# Fitting a minibinder to an HsdR N-terminal domain

The surface covered by this binder centered on a single target helix, where a tyrosine and an isoleucine offered hydrophobic packing and a glutamine and an arginine offered polar partners. Beside it lay a largely nonpolar patch of strand and loop. The target was a type I restriction enzyme HsdR N-terminal domain-containing protein from a Saprospiraceae bacterium, and the starting design was a 65-residue helical minibinder.

Target sequence: MNLEKYFTFLKRNEGKIFDPIRKKWFIETKEEIVRQLMLHYLIYELKYGSGRIAVEKRIKLGNTIKRFDIVIYDLHIQPMILIECKSYTLDIKESAIYQIARYNITLKAPYLCITNGLIQNCAYINFTDMKIEKIDSLPYCISG

Starting binder: SLEELRKELLALAEEFEAELKKHGEKEILKIVKEIVEEAMANPKLYKKAKMIMQIIFDDFKKKNQ

A model of the two together, with the target as the first chain:
């Protein structure tokens, strides 16, 4: 899935890009562009309310702190989707989804995604069956 | 017990690392070592770390049969 169609909706000024979740301007790196494209996709196509989305959330993992690119929470305030954003100049390796799966030691989010804005590598973890499955797209927000 | 979970996690990790080395999978090997390191820093994570390790290992084996 190519997120380029959202590029014209990004708020950009003088080498900075606005994040509507964090409500701040950030330096417009290639990775930040991809993060903002992904946020627009989540909000406007998949219909997740901004209150369900955390961006660059810092979580203590043992003796270290991990900053998660995007986390989407369900209606019970549990992590549902973990998203890693890479520069659009980087390839997405098949094994990269395992790095995102590692974060579930702390978060237990069933949906995983890594994107460079041009392609998405998405997976679903079934914790009951202890399996990870490749999926074609992330779920739309369901009222509930 | 926590000690049983710790032993099970380390045994699983050792088995997975051996398989990864046979396939030359340096990136996944790093991920496995990070999972172990993270769990060793916090025993409350042993069960979750073992679960995630097993999920990844089974998927890797399936794809590399």
């Amino acid at each position: 899935m190519n997120l380029e169609k959202y590029f014209t909706f990004l708020k950009r000024n003088e080498g900075k890009i606005f994040d509507p979740i964090r409500k701040k301007w950030f330096i417009e790196t290639k990775e930040e562009i991809v993060r903002q494209l992904m946020l627009h996709y989540l909000i406007y196509e998949l219909k997740y309310g901004s209150g369900r989305i955390a961006v660059e959330k810092r979580i203590k993992l043992g003796n270290t702190i991990k900053r998660f690119d995007i986390v989407i929470y369900d209606l019970h305030i549990q992590p549902m989707i973990l998203i890693e954003c890479k520069s659009y100049t980087l390839d997405i390796k098949e094994s990269a989804i395992y790095q995102i799966a590692r974060y579930n030691i702390t978060l237990k989010a069933p949906y995983l995604c890594i994107t460079n804005g041009l392609i998405q590598n998405c997976a679903y973890i079934n914790f009951t069956d202890m399996k990870i499955e490749k999926i074609d797209s992330l779920p739309y927000c369901i009222s509930g | 017990s926590l000690e049983e979970l710790r032993k099970e996690l380390l045994a699983l990790a050792e088995e997975f690392e051996a398989e990864l080395k046979k396939h030359g999978e340096k990136e996944i090997l790093k991920i496995v070592k990070e999972i172990v390191e993270e769990a060793m820093a916090n025993p409350k994570l042993y069960k979750k770390a073992k679960m995630i390790m097993q999920i990844i290992f089974d998927d890797f084996k399936k794809k590399n049969q």

Every structure and binding effect described here was computed, and none was measured.

The binder's helix 2 ran past the target's Tyr98, Gln99, Arg102 and Ile105, while helix 3 covered Tyr98, Ile105 and the patch formed by Phe127, Met130 and Ile132. A script chose the mutations, always building on the best design so far. Throughout, residues numbered 60 or below belong to the binder, and those from 61 up belong to the target.

## The polar contacts of helices 2 and 3

Mutant 1 combined Gln54 to Leu with Asp59 to Glu, and the predicted verdict was strongly detrimental. Gln54 had rested on the target's Met130, while Asp59 had hydrogen-bonded to Tyr98 and packed against Ile132. The mutant could not be placed on the target with confidence, so neither new side chain's contacts could be read.

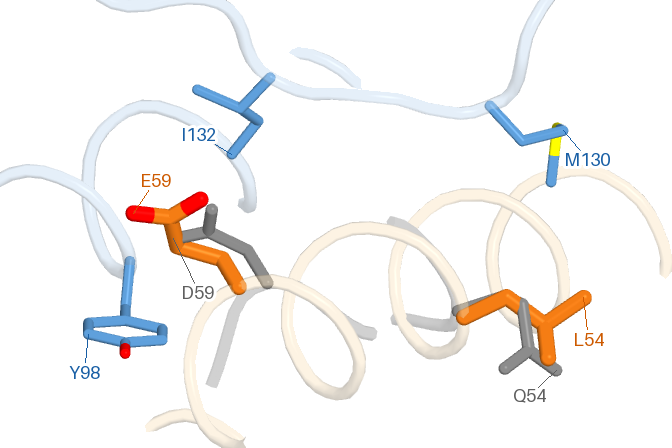
Gln54 to Leu and Asp59 to Glu near the target's Tyr98, Met130 and Ile132, with old side chains in gray, new ones in orange and target residues in blue. Each close-up shows one of several predicted models, with close polar atoms joined by dashes; the text follows the consensus of the predictions, so the two can differ.

Leu5 to Glu with Glu34 to Gln, compared with the starting design, was predicted to enhance affinity. Position 5, on helix 1, made no steady target contact either way. Gln34 kept the hydrogen bond to the target's Gln99 and traded a salt bridge with Arg102 for a hydrogen bond. An amide can both donate and accept, which may suit this pair of neighbors, though neither mutation was tested alone. Both were carried forward.

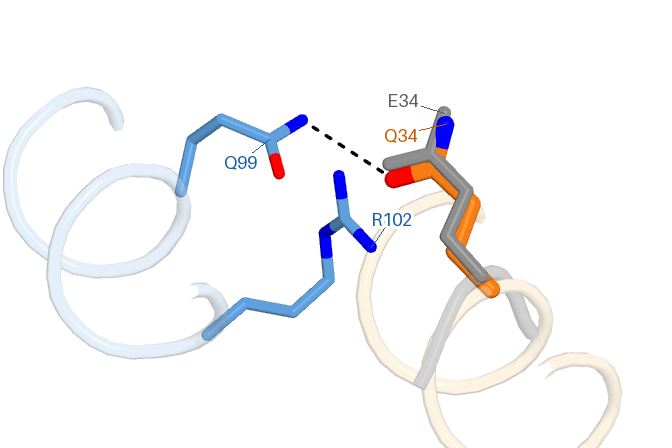
Glu34 to Gln beside the target's Gln99 and Arg102.

Against this new best design, the binder carrying Leu45 to Arg, Gln54 to Asp and Asp59 to Glu showed a large loss of predicted affinity. Arg45 and Asp54 still touched the target's Ile105 and Met130, but they put charges against nonpolar side chains. Glu59, one carbon longer than aspartate, kept Ile132 and lost Tyr98. Elsewhere Lys48 gained a hydrogen bond to the backbone of Asn104, while Gln34 lost its bond to Gln99.

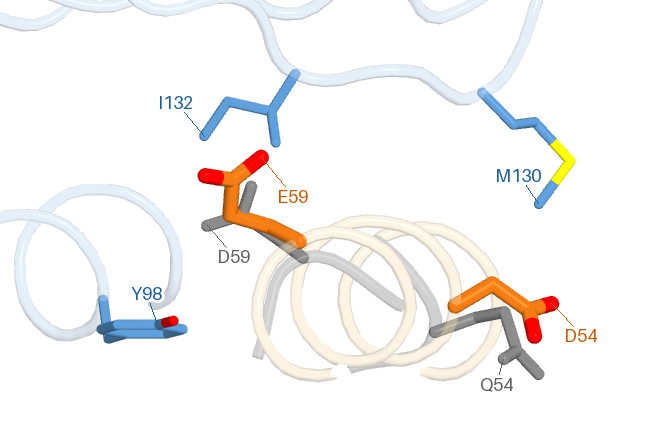
Asp59 to Glu and Gln54 to Asp with the target's Tyr98, Met130 and Ile132.

## Around Arg102 and Ile105

Next came Ile35 to Met with Ala49 to Val, a pair predicted to be highly unfavorable. Met35 still packed on the target's Arg102 and Ile105, and Val49 on Ile105, but Gln34 lost its hydrogen bond to Arg102. The reshaped side chains may have disturbed the fit around the arginine, although the contacts changed too little to explain so large a drop.

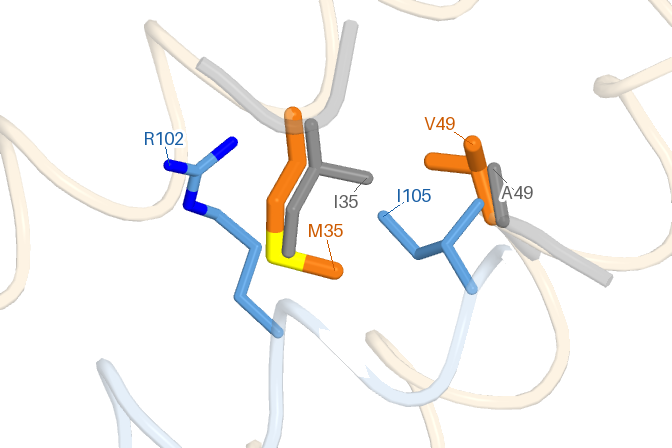
Ile35 to Met and Ala49 to Val facing the target's Arg102 and Ile105.

Ile31 to Met, Glu38 to Thr and Gln54 to Lys were together predicted to reduce affinity sharply. Met31 retained the contacts with Tyr98, Gln99 and Arg102, and Lys54 stayed on Met130. The clearest change was at position 38, where the short, neutral threonine only grazed Arg102 and Ile105. Losing glutamate's salt bridge to the arginine was a plausible contributor.

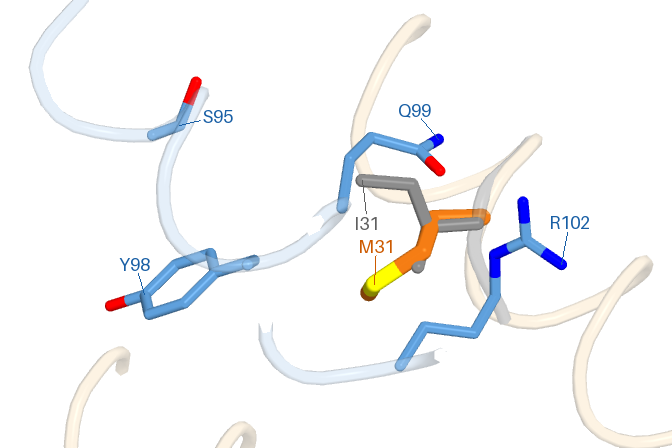
Ile31 to Met among the target's Ser95, Tyr98, Gln99 and Arg102.

With Ile35 to Val and Glu38 to Met, the binder showed a steep fall in predicted affinity, and its position on the target became uncertain. Both original residues had engaged Arg102, one by packing and one by charge. Valine offered less surface and methionine no charge, so the pair may have loosened the hold on the arginine from two sides.

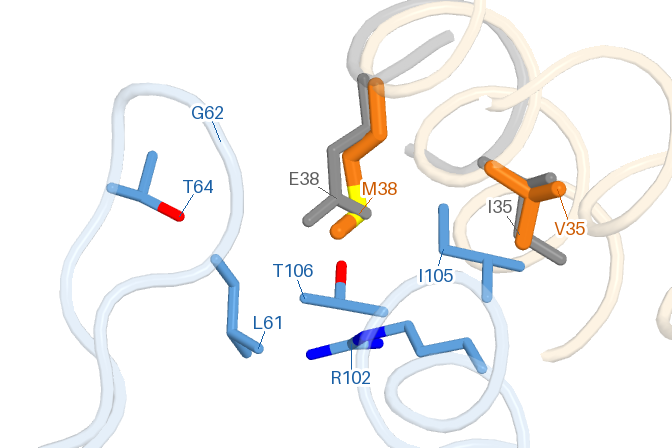
Glu38 to Met and Ile35 to Val near the target's Leu61, Arg102, Ile105 and Thr106.

## Tyr98 and the flanks of the target helix

For Ile28 to Met with Asp59 to Tyr, the computed effect was severely detrimental. Met28 kept its contact with the target's Tyr98 but no longer reached Ser95. Tyr59 packed on Tyr98 and Ile132, as aspartate had, but made no hydrogen bond. Extra aromatic surface seemed a poor substitute for a well-placed carboxylate, though Met28 could have shared the blame.

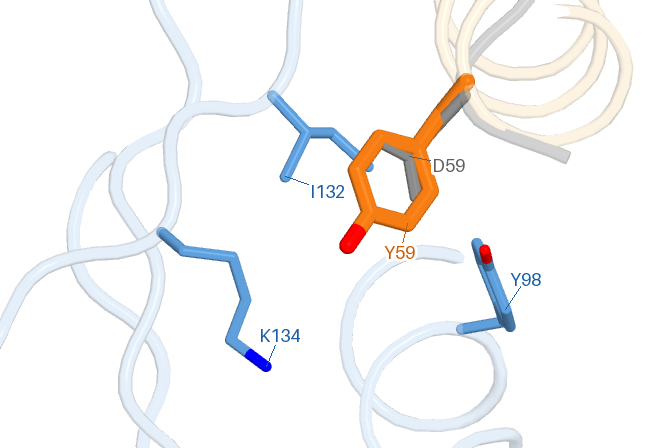
Asp59 to Tyr beside the target's Tyr98, Ile132 and Lys134.

Leu45 to Ile with Asp59 to Thr was predicted to weaken binding relative to the best design so far. Ile45 stayed on the target's Ile105, whereas Thr59 only brushed Tyr98 and Ile132, its hydroxyl failing to replace aspartate's hydrogen bond. Gln34 also lost its bond to Gln99, Ile28 left Ser95, and Ile52 exchanged Asn104 for Ala101.

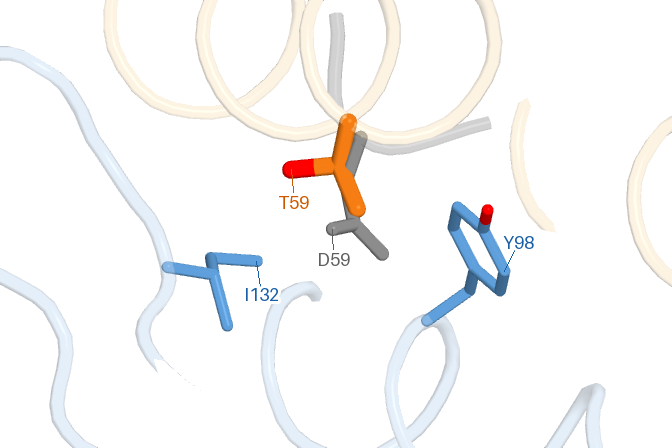
Asp59 to Thr next to the target's Tyr98 and Ile132.

The binder carrying Ile35 to Leu and Glu38 to Phe showed much lower predicted affinity. No reliable binding arrangement emerged. Leucine changed only the branching of the side chain lying on Arg102 and Ile105, while phenylalanine replaced the arginine's acidic partner with a bulky ring, making it the likelier culprit on chemical grounds.

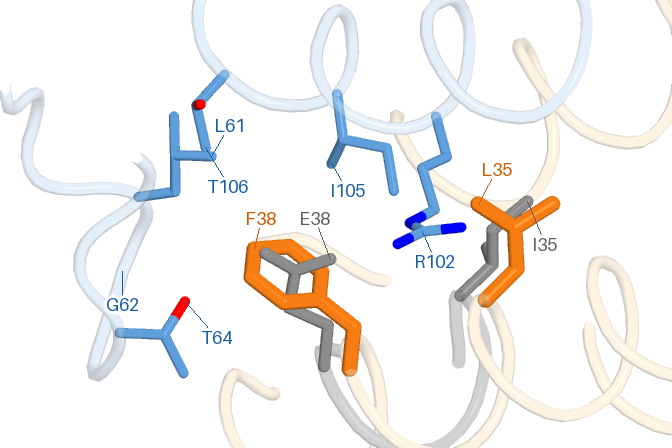
Glu38 to Phe and Ile35 to Leu near the target's Leu61, Arg102, Ile105 and Thr106.

The next mutant joined Glu27 to Phe, Ile52 to Glu and Phe60 to Leu, and was judged strongly detrimental to predicted binding. In the best design so far, Glu27 and Phe60 made only glancing contact with Ser95 and Tyr98, respectively, while Ile52 packed on Asn104 and Ile105. Burying a charge there would probably be costly, but the complex was too uncertain to confirm that reading.

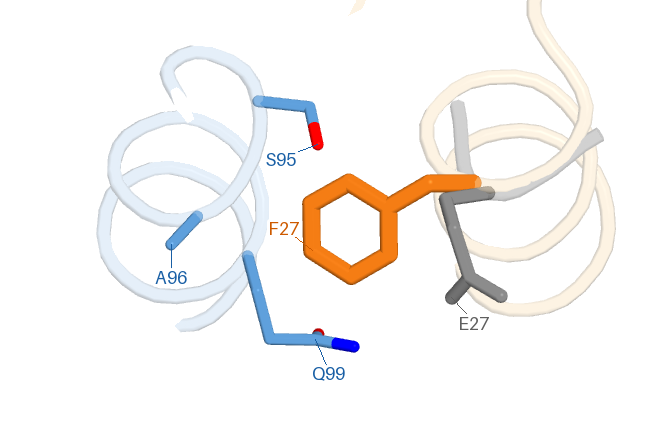
Glu27 to Phe near the target's Ser95, Ala96 and Gln99, with the mutant laid onto the earlier design's pose.

Glu38 to His with Leu45 to Val was expected to lower affinity. The smaller Val45 still reached the target's Ile105. His38 packed on Ile105 as well, but the salt bridge to Arg102 was gone. Histidine cannot ordinarily supply a negative charge, so this result again suggested that the arginine preferred an acid here.

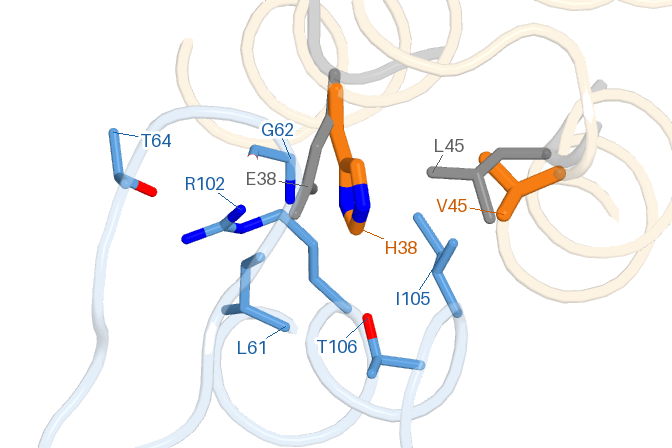
Glu38 to His and Leu45 to Val near the target's Leu61, Arg102 and Ile105.

## The hydrophobic faces of the binder

Ile31 to Lys with Ala41 to Gly brought a large predicted loss of affinity. Ile31 had nestled among the target's Tyr98, Gln99 and Arg102, and Ala41 had just skimmed Asn63. The mutant had no dependable placement. Lysine would bring a positive charge close to the arginine, and glycine tends to destabilize helices, so either could have contributed.

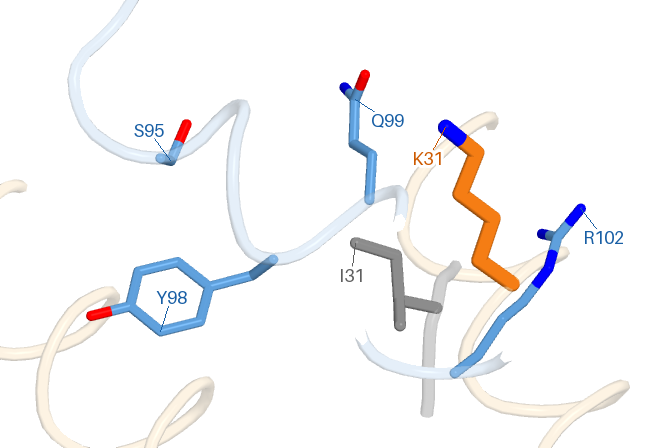
Ile31 to Lys among the target's Ser95, Tyr98, Gln99 and Arg102.

For Ile28 to Val with Leu45 to Ile, the predicted verdict was unfavorable. Val28 held on to the target's Tyr98 but lost Ser95. Ile45 remained on Ile105, although Ala49 no longer touched that residue. Both mutations preserved hydrophobicity, so the cost probably came from the changed shapes and thinner packing.

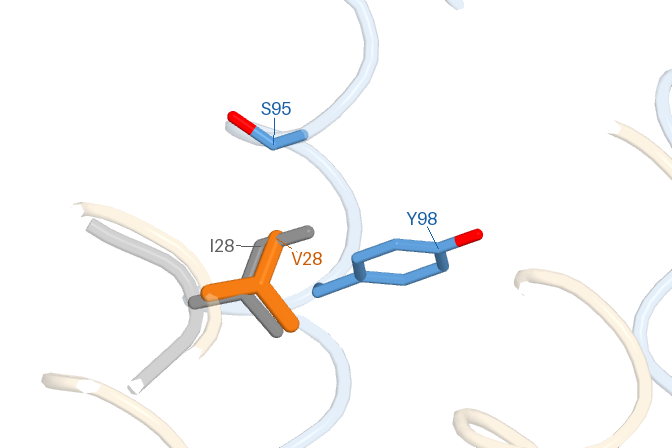
Ile28 to Val beside the target's Ser95 and Tyr98.

Ile35 to Leu with Ile55 to Phe, compared with the best design so far, was predicted to preserve affinity. Leu35 kept Arg102 but lost Ile105. Phe55 kept Ile132 and exchanged Met130 and Lys131 for Tyr98 and Lys134. Glu27 and Lys48 gained hydrogen bonds to Ser95 and the Leu107 backbone, while Gln34 lost its bond to Gln99. Gains and losses may have canceled, and the pair was not kept. Its tolerance of Leu35 added to the suspicion that Phe38 had driven the earlier drop.

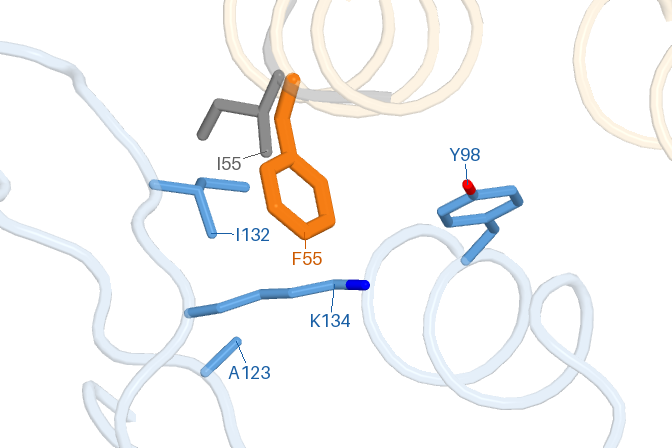
Ile55 to Phe with the target's Tyr98, Ala123, Ile132 and Lys134, with the old binder laid onto the new pose.

## The rim of the interface

The binder carrying Glu14 to Asn, Glu27 to Asp and Glu38 to Asp showed a large gain in predicted affinity. Position 14 stayed clear of the target. Asp27 formed a salt bridge with Lys93, one that Glu27 had made in the starting design but no longer made. Asp38 kept the bridge to Arg102 and added packing on Leu61.

Ala41 also settled against the target's Gly62 and Asn63, and Ile52 reached Ala101, while Ile28, Ile31 and Leu45 lost contact with Ser95, Arg102 and Ile105, respectively. Shorter acids may have let helix 2 sit closer to the target's loop while keeping their charge partners. The credit could not be divided, and all three mutations passed into the new best design.

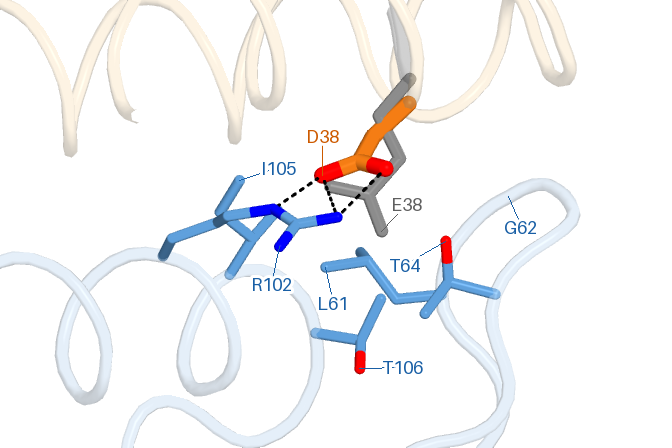
Glu38 to Asp near the target's Leu61, Gly62, Arg102 and Ile105.

Ser1 to Gly with Lys48 to Asp proved inconsequential in the prediction. Position 1 had no steady target contact. Lys48 had only grazed Ile105, whereas Asp48 packed on Lys108 and formed a salt bridge with it. Salt bridges at an exposed edge compete with water and often add little, which may have been the case here. Neither mutation was kept.

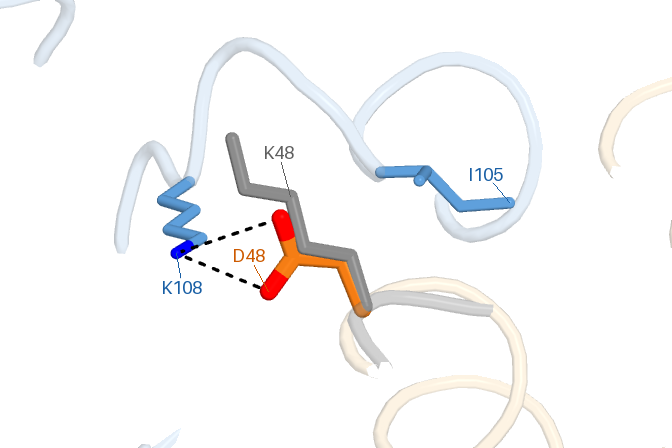
Lys48 to Asp near the target's Ile105 and Lys108.

Lys26 to Glu, Ile28 to Val and Asp58 to Asn were together predicted to leave affinity about the same, and were also set aside. Position 26 remained out of contact, and Val28 packed on Tyr98 as isoleucine had. Asn58 gained a hydrogen bond to the Met130 backbone, Ile55 picked up Ile125 and Phe127, and Ala41 lost Asn63. Unlike in its earlier appearance, Val28 had no Ser95 contact to lose and no Ile45 alongside, and either difference might explain why it was tolerated.

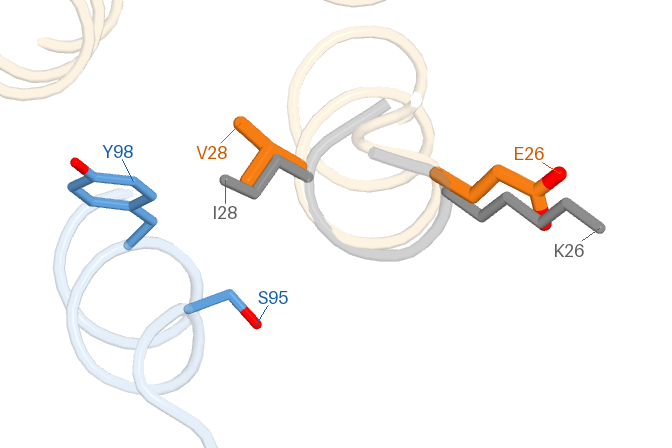
Ile28 to Val and Lys26 to Glu, with the target's Ser95 and Tyr98.

## The middle of the interface

With Gln34 to Trp and Ile35 to Trp, the binder showed a major loss of predicted affinity and could not be positioned reliably. Gln34 had hydrogen-bonded to the target's Gln99 and Arg102, and Ile35 had packed on Arg102 and Ile105. Two adjacent indole rings probably overfilled this space, besides removing the amide that made those bonds.

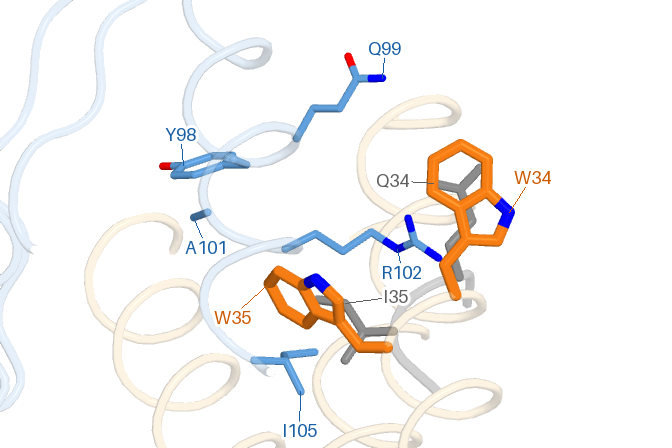
Ile35 to Trp and Gln34 to Trp facing the target's Tyr98, Gln99, Arg102 and Ile105.

For Ile31 to Val, Asp38 to Asn and Ile55 to Asp, the predicted effect was strongly detrimental, and the placement was again uncertain. Valine trimmed the side chain lying on Tyr98 and Gln99, and asparagine removed the charge paired with Arg102. Aspartate replaced the hydrophobic residue that had covered Met130, Lys131 and Ile132. Any of the three could have been costly.

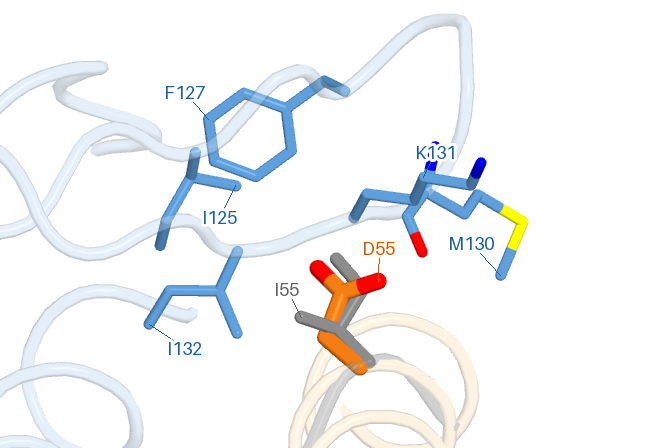
Ile55 to Asp near the target's Phe127, Met130, Lys131 and Ile132, with the mutant laid onto the earlier design's pose.

## What this target wants

The best design overall carried Leu5 to Glu, Glu14 to Asn, Glu27 to Asp, Glu34 to Gln and Glu38 to Asp. It was predicted to bind far better than the starting design, with a confidently modeled interface.

Final binder: SLEEERKELLALANEFEAELKKHGEKDILKIVKQIVEDAMANPKLYKKAKMIMQIIFDDFKKKNQ

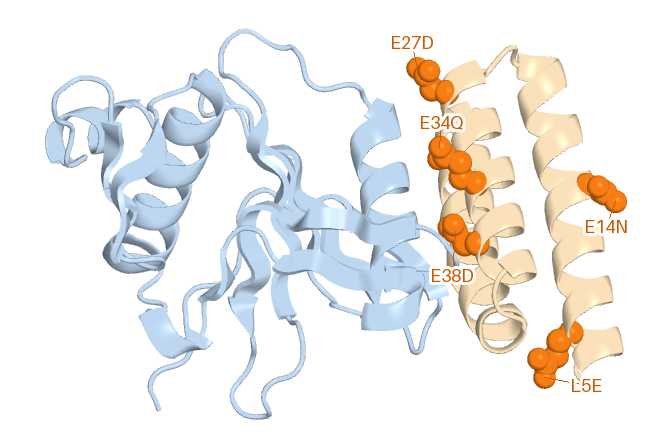
The whole final complex, with the target in pale blue, the binder in pale orange and the side chains that differ from the start as orange spheres.

Because mutations always came in groups, the lessons for single positions remain inferences. The predictions favored a hydrophobic center, with isoleucines at binder positions 28, 31, 35, 52, 55 and 56 covering the target's Tyr98, Ala101, Ile105 and strand patch, and Met51 on Phe127 and Met130. Val28, Leu35 and Phe55 were each tolerated in one combination. Every mutant that changed Ile31, Leu45 or Gln54 fared worse.

Around that center, the predictions favored compact, well-matched polar groups: Asp27 for the target's Lys93, Gln34 for Gln99 and Arg102, Asp38 for Arg102, and Asp59 for Tyr98. The most consistent patterns were the need for an acid at position 38 and for aspartate itself at 59. New polar contacts from positions 48 and 58 came with no clear benefit. The predictions argued against charges at the hydrophobic positions 31, 52 and 55, tryptophans at 34 and 35, and any change that cost Arg102 its salt bridge from position 38 or Tyr98 its hydrogen bond from position 59.